Client: My target is a deazaflavin-dependent nitroreductase family protein: MTETPDFASLNDFNKNIVEEFRANAGVVGGPFEGRPLLLLHTTGAKSGEPRLAPLAYFHVDGKLIIIGSKAGADTNPDWVHNLRANPRAHIEIGTDAYDVVAREFSREERDEAYPKVVAEAPGFGEYQSKTSRVIPLFELARA
The starting design is a 93-residue minibinder: SENYTPPDFEFLTDILYAYIVFFGDELKEIAKKFPGNKKIQKLIKEAQKLLEQVRKLLAKGDLDDYDEIHRLMKKVEKLRKEIAKEVKKAEAQ

Structure prediction before any mutation:
Amino acid sequence: MTETPDFASLNDFNKNIVEEFRANAGVVGGPFEGRPLLLLHTTGAKSGEPRLAPLAYFHVDGKLIIIGSKAGADTNPDWVHNLRANPRAHIEIGTDAYDVVAREFSREERDEAYPKVVAEAPGFGEYQSKTSRVIPLFELARA
Amino acid sequence: SENYTPPDFEFLTDILYAYIVFFGDELKEIAKKFPGNKKIQKLIKEAQKLLEQVRKLLAKGDLDDYDEIHRLMKKVEKLRKEIAKEVKKAEAQ
């Protein structure tokens, strides 16, 4: 049984995720056991401040992909807005850390790839069913 | 090398979107694996209800719900541990 993240506060929970990620070569326990995670560093679209988002990722057709699901909300998560404003980002993945350029999939690319993401993690299909928003996919390409 | 500095609502909730997906998917797999185990099925139904409550609050994106999301996630985590114990017990049979 993997160790459960600390929920003393949501801030502590997220800090513990990041610390565990960095201490264990990108591996986080609990519900994330065996799940691919990365840390995405973006520039805030409004503030210009550094932002950090721990995200699930997928490999689809040789591309590293992240998904802007936001629990099926009708709005995009901030990191989508950040990448649209500044596609240059940095990731931590496994024991690697490198710069990327984010590329938002076209509608056609997204519709081809989304079922492959859902096959790996069906709950992301549930998020799409909750909204009329077309949940975006982004490729993170090594810069 | 700077330690992460706590932020806004978005940082605090981004990983929870994946948490809900991954735990929710795991619960469905456990339910299929132990269809006749009434204790496991009951715990799964309770967890699924809590996960949906959390999902709705997250999708709304209202900072005023932060404490409630935290409270619900504590309950989710307690249930996740309890389900893990029951699964381990069922596998030993």
Where does it sit?

Consultant: Its first helix lies across target F32, L37 and P54 and reaches Y127. Helix 2 meets the target loop around A71, and helix 3 covers target F7 and L10. Every structure and effect on binding in this ranked series of variants is computed, not measured.

Client: What do D25L in helix 1 and A59F in helix 2 do?

Consultant: Together they give a large predicted loss, so the start remains the working design. Binder D25 hydrogen-bonds to the backbone of target G123; leucine cannot, and rests on target A121. F59 adds target G72 to its A73 contact. The binder shifts, losing hydrogen bonds to target Y127 and A71. Either mutation could be responsible.

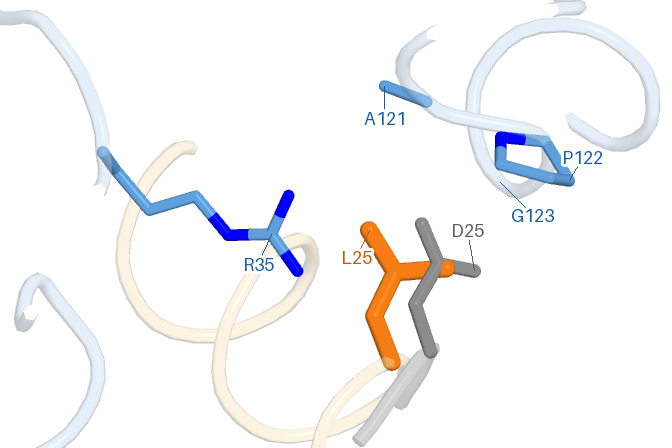
D25L, with the old side chain gray, the new one orange, and target R35, A121, P122 and G123 blue. Here and below, any dashes link polar atoms that lie close in one sampled model; the text goes by what most predictions agree on, which may be fewer bonds.

Client: And D14N, in helix 1?

Consultant: It is favored by the calculation and joins the working design. The aspartate only grazes the target, whereas asparagine settles against strand residues P54 and L55. A neutral amide is probably easier to bury there than a charge.

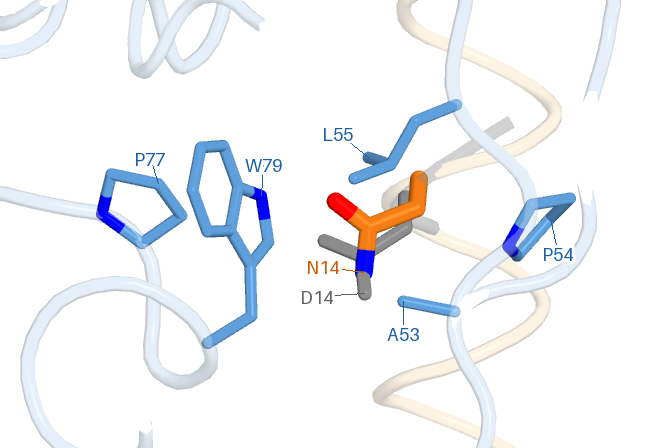
D14N among target A53, P54, L55, P77 and W79.

Client: What about Y17D in helix 1 with H70Q in helix 3?

Consultant: The pair is expected to help, and both carry forward. Tyrosine lies against target K70 and A71; aspartate instead hydrogen-bonds to target S69, Y127 and the A71 backbone, suggesting that this spot suits a small acceptor. Binder H70 by now only brushes target S9, while glutamine bonds to the target's F7 backbone. The round cannot apportion the credit.

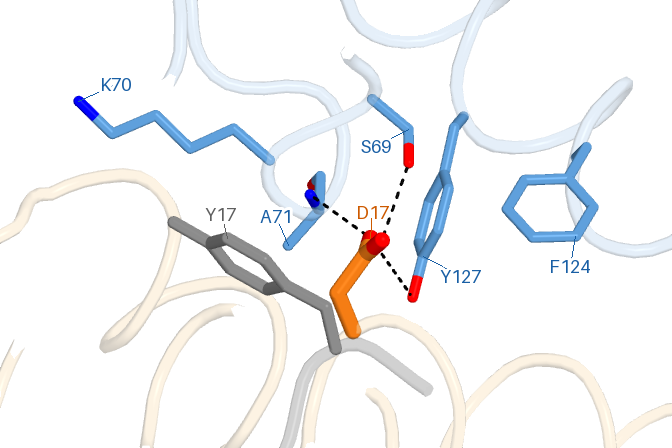
Y17D beside target S69, K70, A71, F124 and Y127.

Client: How do E26D in helix 1 and Q70N fare?

Consultant: They are predicted to be neutral and are not kept. D26 gains a salt bridge to target R35, while the shorter N70 loses the bond to target F7. The effects may cancel, or both may be small.

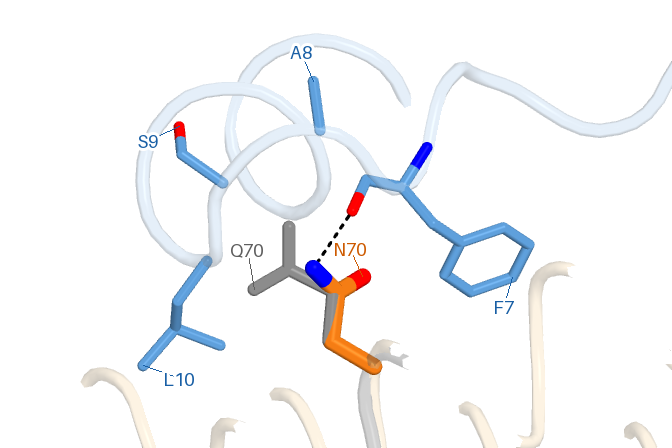
Q70N near target F7, A8, S9 and L10.

Client: E2N, in the binder's opening loop?

Consultant: No predicted gain or loss, so E2 stays. Glutamate hardly reaches target D78, and asparagine finds no lasting partner.

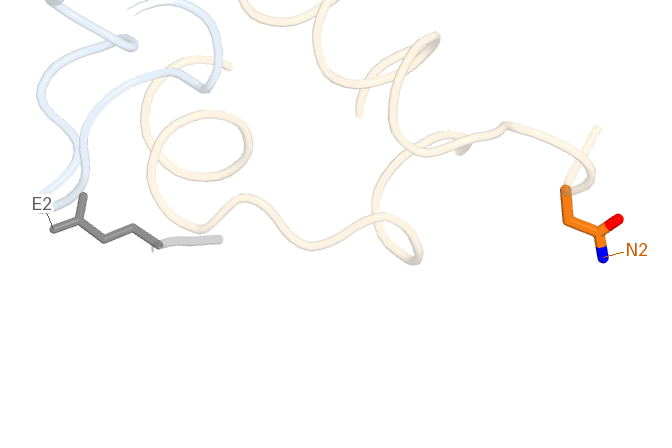
E2N, with the old binder overlaid on the new pose.

Client: What of K74R in helix 3?

Consultant: The calculation is indifferent, and lysine remains. Arginine keeps the charge but gives up contact with target F7, which apparently matters little at this position.

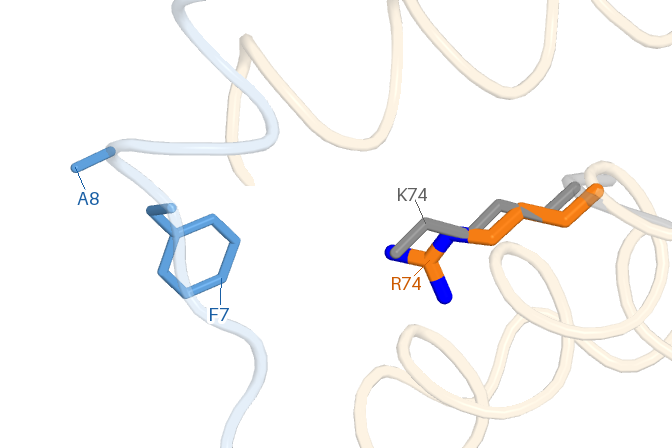
K74R beside target F7 and A8.

Client: And R80M, farther along that helix?

Consultant: It is predicted to be harmless, but is not adopted. Arginine leans on target G30 and P31, and methionine retains P31, so the charge seems dispensable.

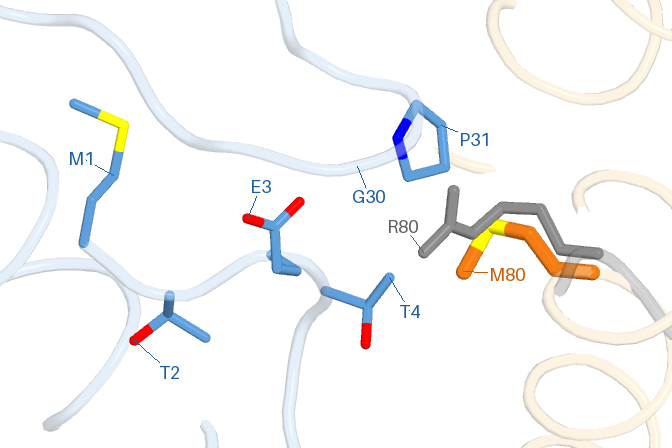
R80M with target T4, G30 and P31.

Client: What does L16F do in helix 1?

Consultant: It is expected neither to help nor to hurt, leaving leucine in place. Contact moves from target F7 to F13, trading one aromatic neighbor for another.

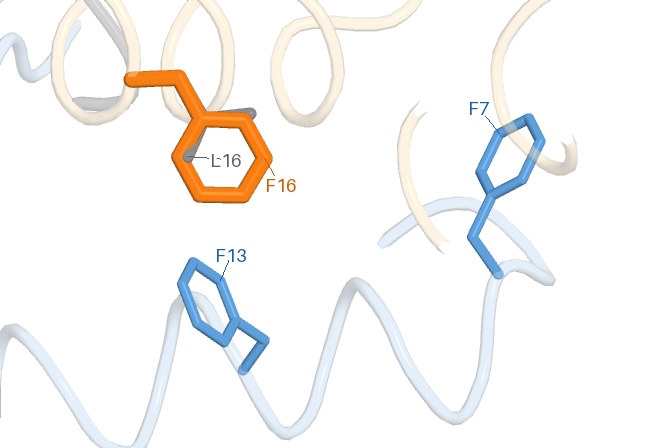
L16F with target F7 and F13.

Client: Y19M, on the same helix?

Consultant: The prediction is level, and tyrosine stays. Both side chains cover target P31 and F32, which suggests that nonpolar surface matters more here than the ring or its hydroxyl.

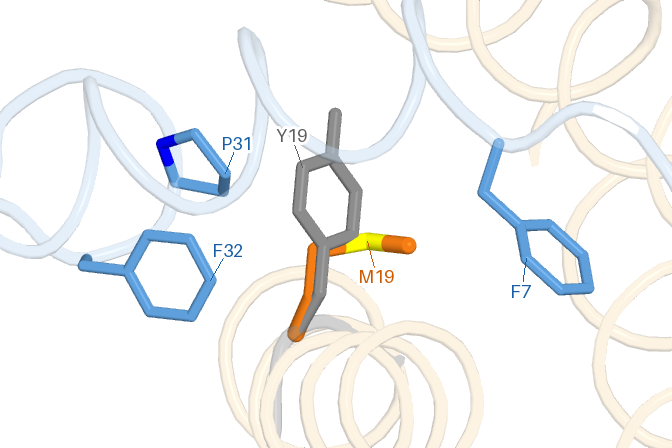
Y19M near target F7, P31 and F32.

Client: How about D8Q, near the start of helix 1?

Consultant: Neither version is favored, so D8 remains. The hydrogen bond to target N14 uses the binder's backbone and survives the swap. Glutamine also touches target L10, to no evident benefit.

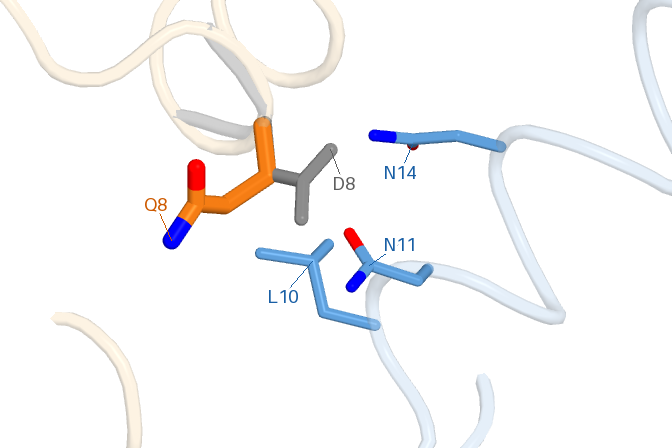
D8Q beside target L10, N11 and N14.

Client: And I15Y, in the middle of that helix?

Consultant: It comes out neutral in the calculation and is set aside. Isoleucine nestles among target F13, I17, F32, L37 and P54. Tyrosine loses L37 and P54, though new contacts elsewhere, such as binder A18 against target F32, may compensate.

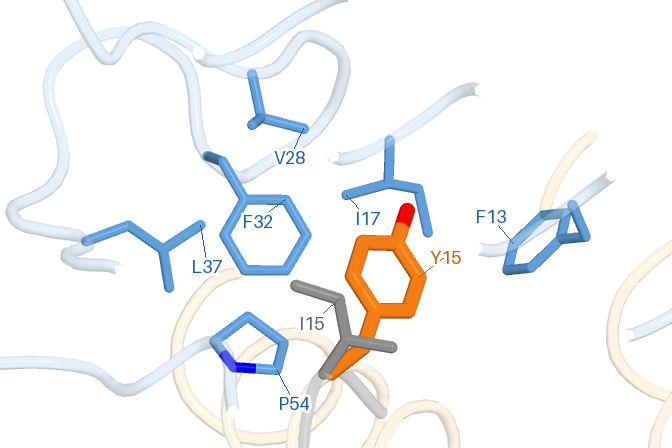
I15Y among target F13, I17, F32, L37 and P54.

Client: F23L, also in helix 1?

Consultant: Predicted harmless, with the working design unchanged. Either hydrophobic side chain reaches target P31, so the ring appears unnecessary.

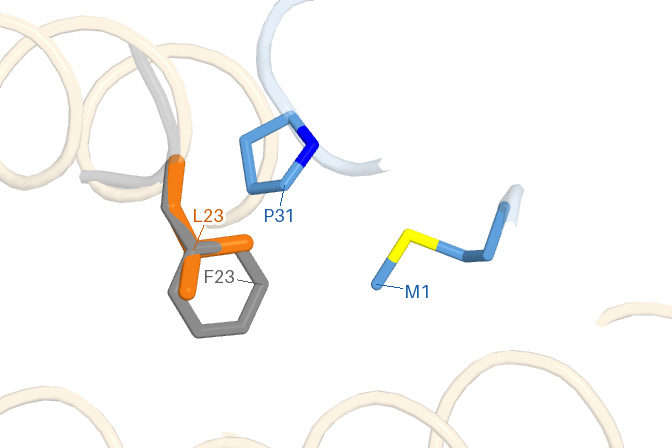
F23L with target M1 and P31.

Client: What happens with Y66S in helix 3?

Consultant: Essentially no change is expected, and Y66 is retained. The small serine nearly loses touch with target L10, implying that the tyrosine's packing there contributes little.

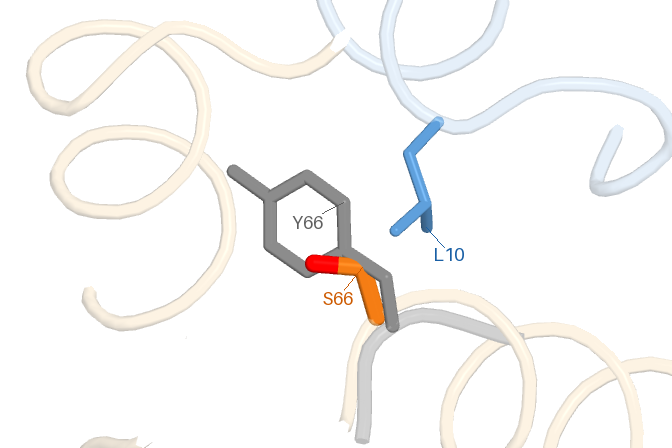
Y66S beside target L10.

Client: What about N3F in the opening loop with E10S in helix 1?

Consultant: This round is a predicted tie, so neither is kept. Binder N3 only skims target D78, while phenylalanine rests on target K46. Serine removes a negative charge near D78, but also most of the packing against it, perhaps an even trade.

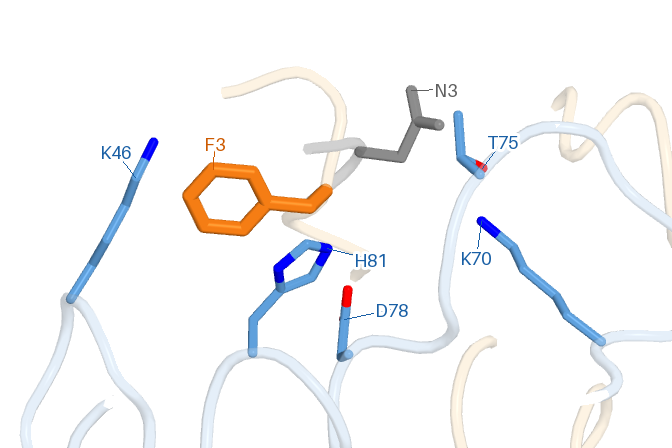
N3F near target K46, K70 and D78.

Client: And Y4L, in that loop?

Consultant: It is a predicted gain and enters the working design. Tyrosine scarcely meets target K46 and D78, whereas leucine lies against target L10. Binder L16 and Y19 also pick up target F13 and F7, respectively. Pairing the leucines plausibly helps seat this hydrophobic stretch of the target.

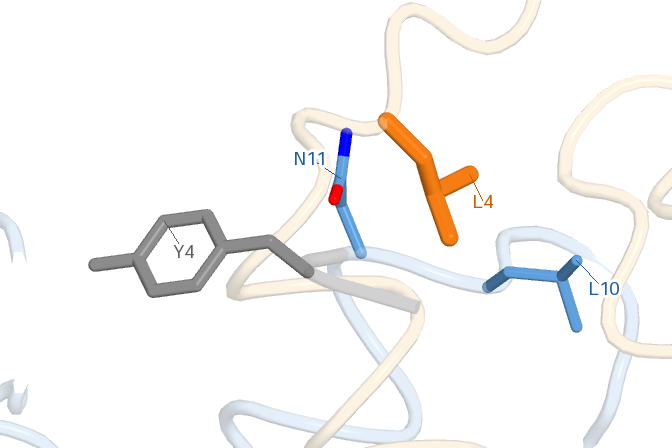
Y4L near target L10 and N11, with the old binder overlaid on the new pose.

Client: How do A18V in helix 1 and E52D in helix 2 compare?

Consultant: The calculation has no preference, and neither carries forward. Valine fits against target F32, L55 and A56, where alanine makes little contact, but the shorter D52 loses the salt bridge to target K130. One might offset the other.

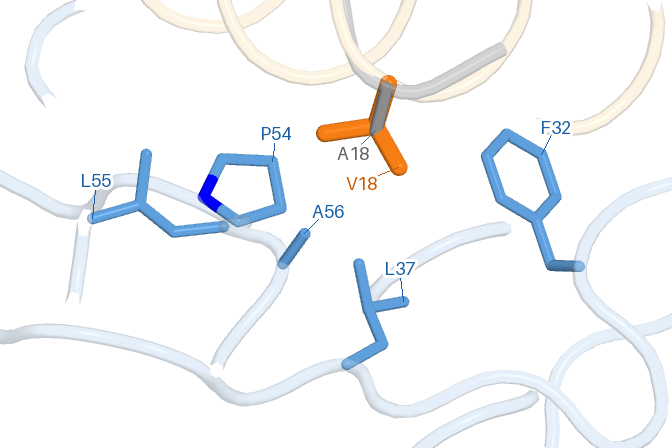
A18V among target F32, L37, P54, L55 and A56.

Client: What about E2Q in the opening loop with Y66R in helix 3?

Consultant: They are predicted to make no real difference and are left out. Binder E2 now hydrogen-bonds to target S9 and the backbone of L10 and N11; glutamine keeps only the bond to L10. Arginine, like serine earlier, largely lets go of target L10. The thinner contacts do not explain the tie.

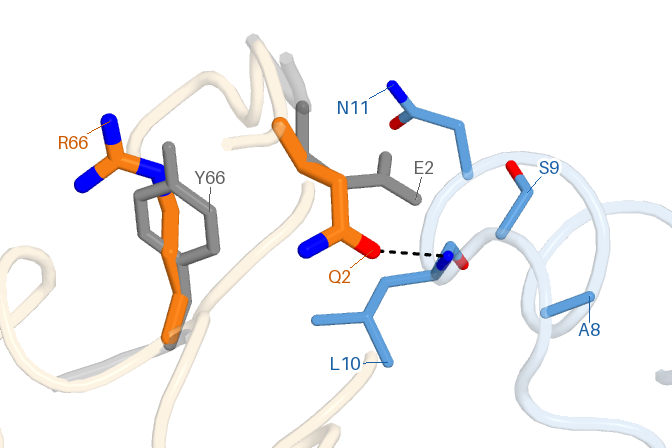
E2Q and Y66R with target A8, S9, L10 and N11.

Client: Which design ranks highest overall?

Consultant: The one with Y4L, D14N, Y17D and H70Q, a large predicted gain over the start: SENLTPPDFEFLTNILDAYIVFFGDELKEIAKKFPGNKKIQKLIKEAQKLLEQVRKLLAKGDLDDYDEIQRLMKKVEKLRKEIAKEVKKAEAQ

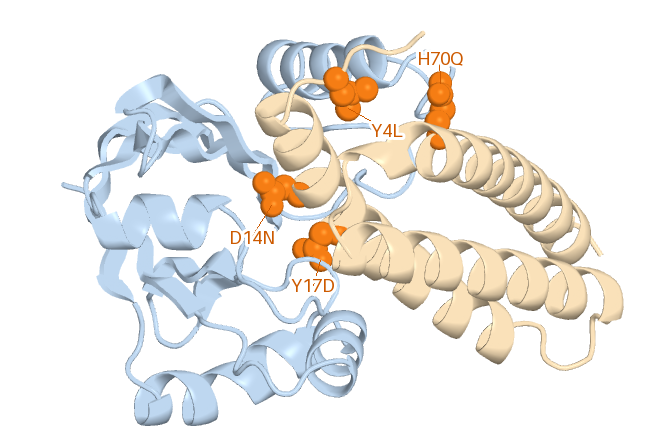
The final complex, with the target pale blue, the binder pale orange, and side chains that differ from the start as orange spheres.

Client: So what does this target want from a binder?

Consultant: The predictions favor a hydrophobic face on helix 1: binder F11, I15, Y19 and F22 cover the patch around target F32 and P54, and V21 meets target F124. They also favor leucine at binder position 4 against target L10, and a neutral amide at 14 against the target's strand. Aspartate at 17, bonding to target S69 and Y127, is favored together with glutamine at 70, reaching the target's F7 backbone.

Binder positions 16, 19 and 23 accept the other hydrophobic side chains tried, and 66, 74 and 80 appear tolerant too. Extra contacts alone do not assure a predicted gain. The calculation argues against aspartate at 14, tyrosine at 4 and, most strongly, replacing D25's hydrogen-bonding side chain with leucine while putting a bulky ring at 59.